Side-chain changes in a nanobody against a CBS domain-containing protein

A loop tyrosine, offering both an aromatic ring and backbone groups for hydrogen bonding, was the most distinctive residue of this site on a CBS domain-containing protein. A proline, aliphatic side chains and several lysines lay nearby. All structures and binding effects described here were computed, and none was tested experimentally.

Target sequence: MRVKDIMHNVTKISSDVVVSEAASIMDQKQVGSMLVEKDDKIVGIMTEKDILKKIVAKGKNPDVLRVKDIMSYPIITIDANEHILGASRKLDKHRIRRLIVIENKKIIGKVTSNSISRNLKYSLAKYGSVYTRPEY

Starting nanobody: QVQLQESGGGLVQAGGSLRLSCAASGTTIRDYILGWYRQAPGKEREFVATINVFGNTKYADSVKGRFTISRDNAKNTVYLQMNSLKPEDTAVYYCAVRDPVIGEPLYWGQGTQVTVSS

Residues are numbered sequentially along each chain, without an antibody scheme. Each mutant was made from the template, meaning the best design up to that point, and all mutations were in the binder.

Phe54→Tyr altered a CDR2 ring that nestled among target Ser15, Lys38, Val43, Lys68 and Met71. Relative to the template, it was predicted to strongly disfavor complex formation. The mutant could not be placed reliably on the target. Since tyrosine adds only a hydroxyl, this niche probably lacked room or a partner for a polar group.

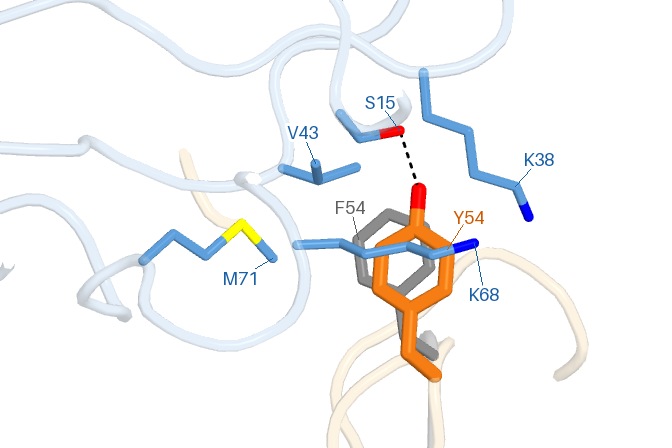
Phe54→Tyr, with the old side chain gray, the new one orange, and target Ser15, Lys38, Val43, Lys68 and Met71 blue. Each close-up shows one of several predicted models, with close polar atoms joined by dashes; the text goes by what most predictions agree on, which may be fewer bonds.

Val53→Ile enlarged a CDR2 residue resting on target Val43. Predicted affinity stayed about where it was, and the template was retained. Isoleucine also met Val43, so its extra carbon apparently added little.

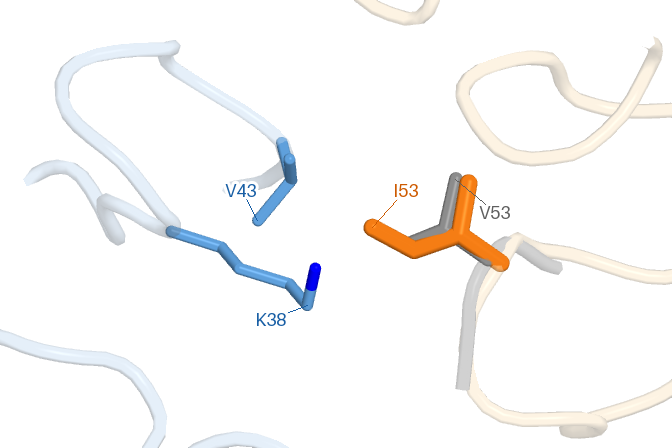
Val53→Ile beside target Lys38 and Val43.

Asp31→Asn neutralized a CDR1 residue that lay against target Lys41 and formed a salt bridge with it. The binder bearing it underperformed the template in the predictions. No dependable complex emerged. Asparagine is close to aspartate in size, which suggested that the charge mattered here.

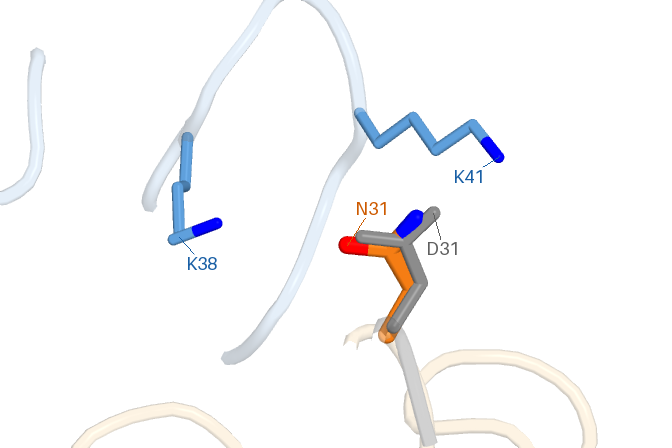
Asp31→Asn with target Lys38 and Lys41.

Lys58→Ile in CDR2 came with Ile102→Phe in CDR3. Binder Lys58 had leaned on target Tyr73 and hydrogen-bonded to its backbone, while binder Ile102 had no consistent partner. In the models, the pair seemed to favor complex formation, and this mutant became the template.

Ile58 stayed against Tyr73 without the hydrogen bond, and Phe102 reached the target's own Ile102 and Lys105. Binder Thr50 gained a hydrogen bond to Tyr73, binder Asn56 lost one to the target Lys68 backbone, and binder Asp31 kept only its salt bridge. Added nonpolar contact plausibly outweighed the losses, though neither mutation could be credited alone.

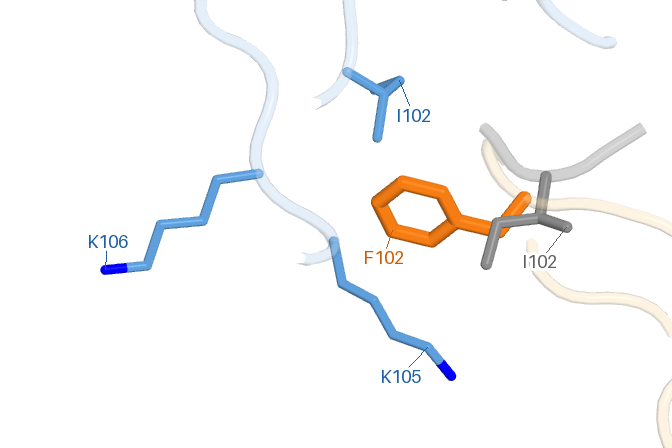
Binder Ile102→Phe with target Ile102, Lys105 and Lys106.

Phe54→Tyr was then combined with Asn56→Tyr. Phe54 occupied its niche by target Val43, and Asn56 made a backbone hydrogen bond to target Tyr73. Computed affinity came out far lower. No binding mode was trustworthy, and because Tyr54 had been damaging alone, the effect of Tyr56 remained unknown.

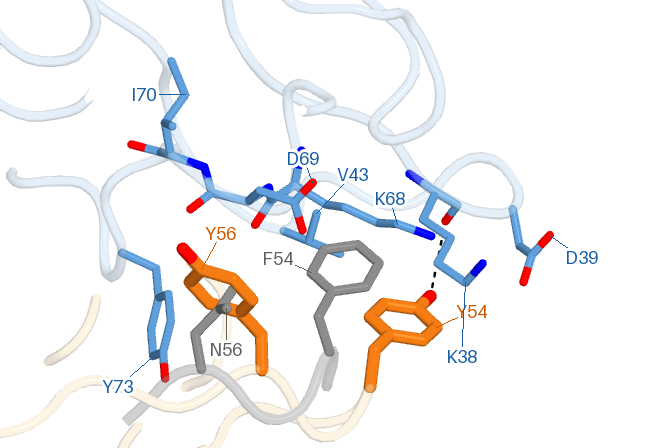
Phe54→Tyr and Asn56→Tyr with target residues including Lys38, Val43, Lys68 and Tyr73.

Asp31→His replaced the salt-bridge partner of target Lys41. This binder was predicted to fall far short of the template. Histidine only grazed Lys41, although binder Asn56 regained its bond to the target Lys68 backbone. A mostly neutral ring was probably a poor substitute for a carboxylate facing lysine.

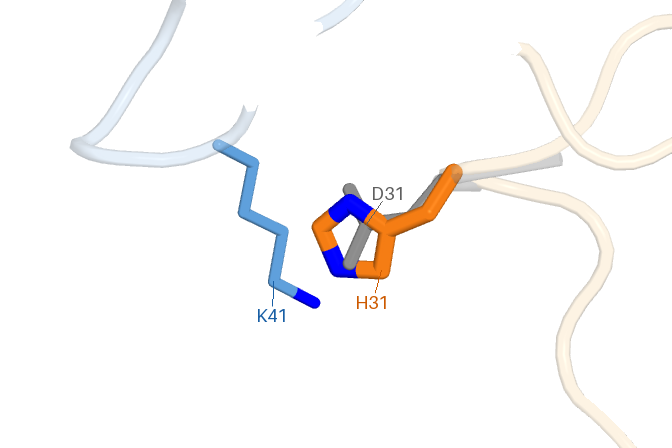
Asp31→His beside target Lys41.

Ile58→Lys, a reversion beside target Tyr73, was paired with Arg98→Gly, at a CDR3 residue that just brushed target Pro74. Relative to the template, the pair was expected to disfavor complex formation. The hydrogen bonds from binder Lys58 and Asn56 returned, and binder Val101 gained a backbone bond with target Ile75 but left target Ile107. Binder Phe102 traded target Lys105 for Thr77. Extra hydrogen bonds thus did not ensure improvement. Lost nonpolar contact or glycine's flexibility may have been responsible.

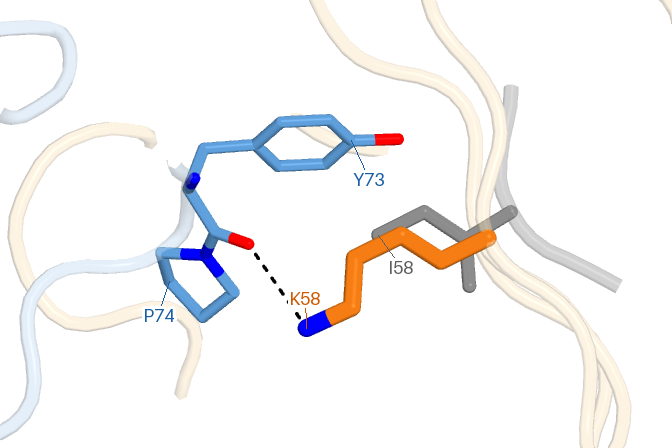
Ile58→Lys with target Tyr73 and Pro74.

Thr50→Arg and Arg98→Lys changed a CDR2 residue hydrogen-bonded to target Tyr73 and the residue skimming target Pro74. They appeared to leave modeled affinity much lower. With no reliable complex to inspect, one possibility was that a long, charged arginine fitted badly beside the tyrosine, though Lys98 could have contributed.

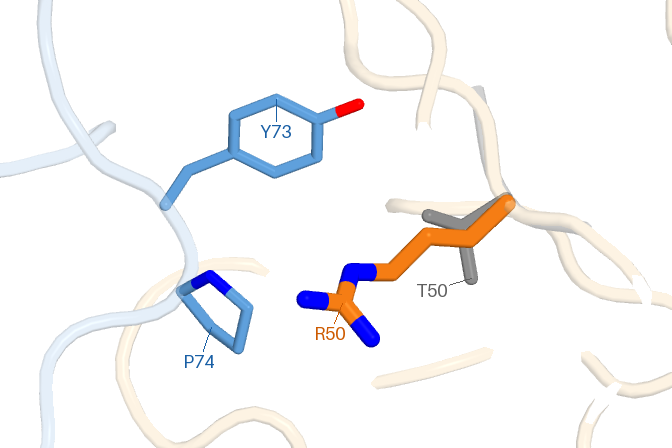
Thr50→Arg with target Tyr73 and Pro74.

Phe54→Asp put a small acid in place of the ring touching target Ser15, Lys38, Val43, Lys68 and Met71. The binder bearing it greatly underperformed the template in the calculations. Its placement was uncertain. Nearby lysines might seem to invite an acid, but their long hydrocarbon stems, together with valine and methionine, probably suited a nonpolar ring.

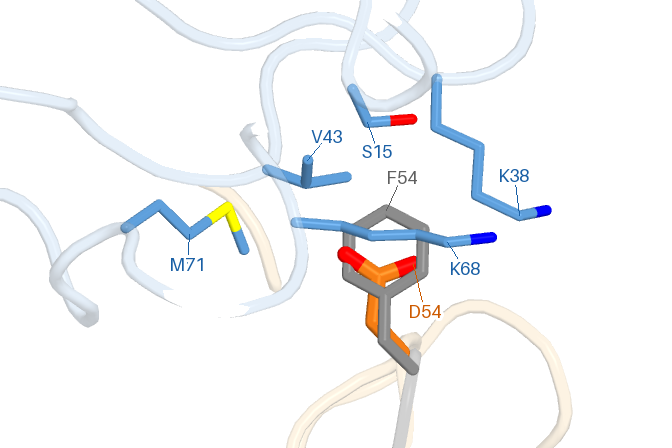
Phe54→Asp, laid onto the template's pose, with target Ser15, Lys38, Val43, Lys68 and Met71.

Asn52→Val and Ile58→Leu altered CDR2 side chains that both lay against target Tyr73. Together they were predicted to disfavor complex formation sharply. No convincing arrangement was found. Both mutations change side-chain branching, which may have spoiled the fit around the tyrosine, but their effects could not be separated.

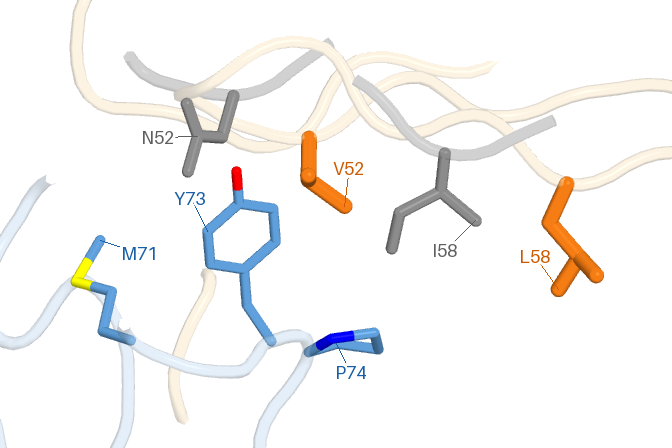
Asn52→Val and Ile58→Leu with target Met71, Tyr73 and Pro74.

Ile51→Val, at a residue in marginal contact with target Tyr73, accompanied Phe54→Asp in the niche by target Val43 and Met71. Expected affinity was far below the template's. The complex was again poorly defined. Asp54 alone could account for this, so little was learned about Val51.

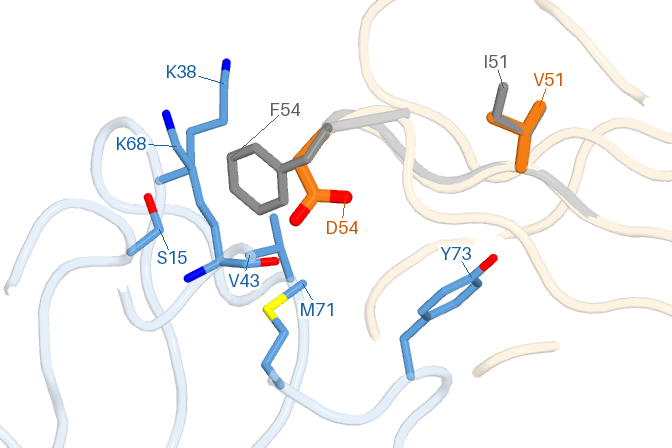
Phe54→Asp and Ile51→Val, laid onto the template's pose, with target Ser15, Lys38, Val43, Lys68, Met71 and Tyr73.

Asp31→Gly removed the acid paired with target Lys41, while Asn56→Asp introduced one where the binder backbone bonded to target Tyr73. This binder performed far worse than the template in the predictions. It could not be positioned with confidence. The lost charge pair, a looser CDR1 or the new acid might each have played a part.

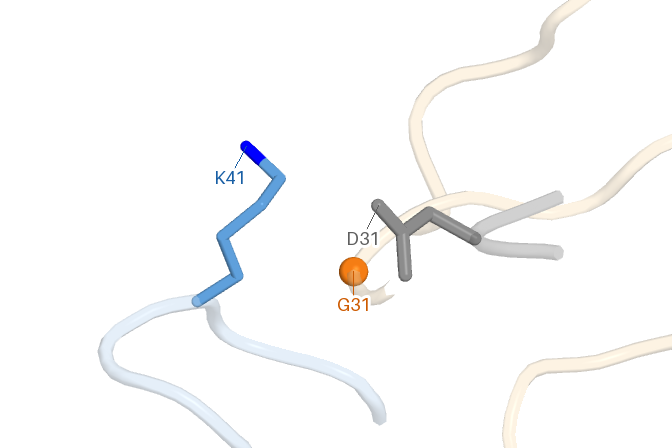
Asp31→Gly beside target Lys41.

Thr50→Met and Gly55→Asp both lay in CDR2. Thr50 had hydrogen-bonded to target Tyr73 through backbone and side chain, whereas Gly55 had no regular contact. Relative to the template, the pair seemed to favor the modeled complex, and both mutations were carried forward.

Met50 kept the backbone bond and settled against target Tyr73 and Pro74, while binder Asn52 added a backbone bond to Tyr73. Binder Asp31 lost its salt bridge, which was therefore dispensable in this setting. Flexible, nonpolar methionine plausibly molded itself to the rings. Asp55 found no lasting partner but might have complemented the site's lysines from a distance, so the credit remained unassigned.

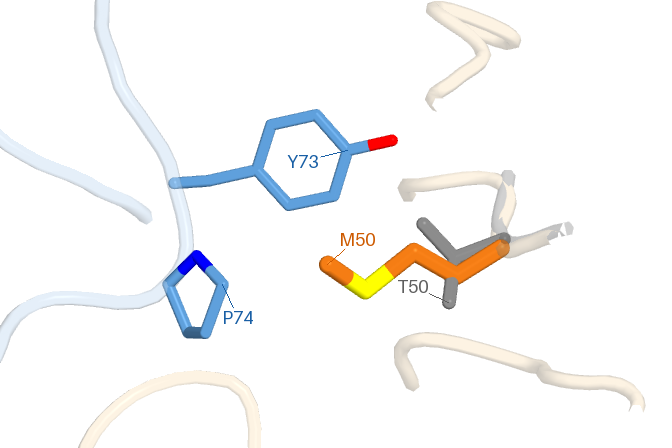
Thr50→Met with target Tyr73 and Pro74.

Arg98→Gln removed a positive charge from the residue glancing off target Pro74. It appeared to leave predicted affinity higher, and the mutant became the template. Gln98 made no persistent contact, but binder Phe102 now also touched target Thr77 and Ile107. The benefit was presumably indirect, through a resettled CDR3 or less repulsion from the lysines. Losing arginine was thus unlikely, by itself, to explain the earlier glycine mutant.

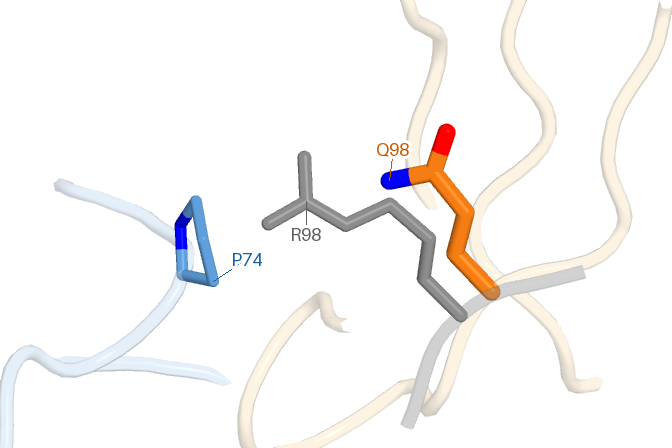
Arg98→Gln near target Pro74.

Asn52→Gln lengthened a residue that sat against target Tyr73 and bonded to it through the backbone. The binder bearing it was computed to underperform the template by a wide margin. No credible complex resulted. Together with the earlier mutant containing Val52, this suggested a need for asparagine's particular size and shape.

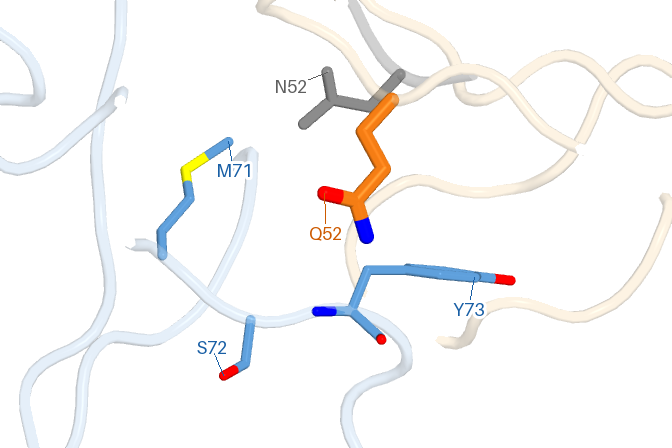
Asn52→Gln with target Met71, Ser72 and Tyr73.

The best design overall carried Thr50→Met, Gly55→Asp, Lys58→Ile, Arg98→Gln and Ile102→Phe. It was predicted to bind far better than the starting nanobody, with a confidently modeled interface.

Final sequence: QVQLQESGGGLVQAGGSLRLSCAASGTTIRDYILGWYRQAPGKEREFVAMINVFDNTIYADSVKGRFTISRDNAKNTVYLQMNSLKPEDTAVYYCAVQDPVFGEPLYWGQGTQVTVSS

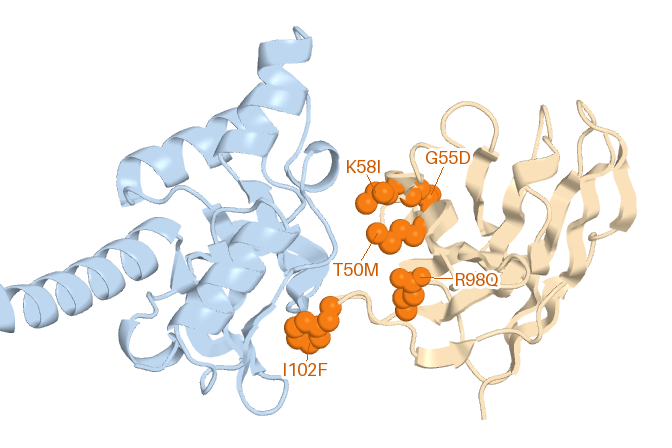
The final complex, with the target pale blue, the binder pale orange and the side chains that differ from the start as orange spheres.

The predictions favored a binder that surrounded target Tyr73 with nonpolar Ile33, Met50 and Ile58 and a compact Asn52, secured by backbone hydrogen bonds from positions 50, 52 and 56. They also favored phenylalanine at binder position 54, by target Val43 and Met71, and at position 102, against target Thr77, Ile102 and Ile107. Next to the latter, binder Val101 met target Ile42 and paired with the Ile75 backbone, while neutral glutamine was preferred to arginine at binder position 98.

The changes to avoid were a hydroxyl or an acid at binder position 54, a longer side chain at 52 and, less certainly, arginine at 50. Aspartate was best retained at 31, since every mutant replacing it fared worse, even though its salt bridge was absent from the final model.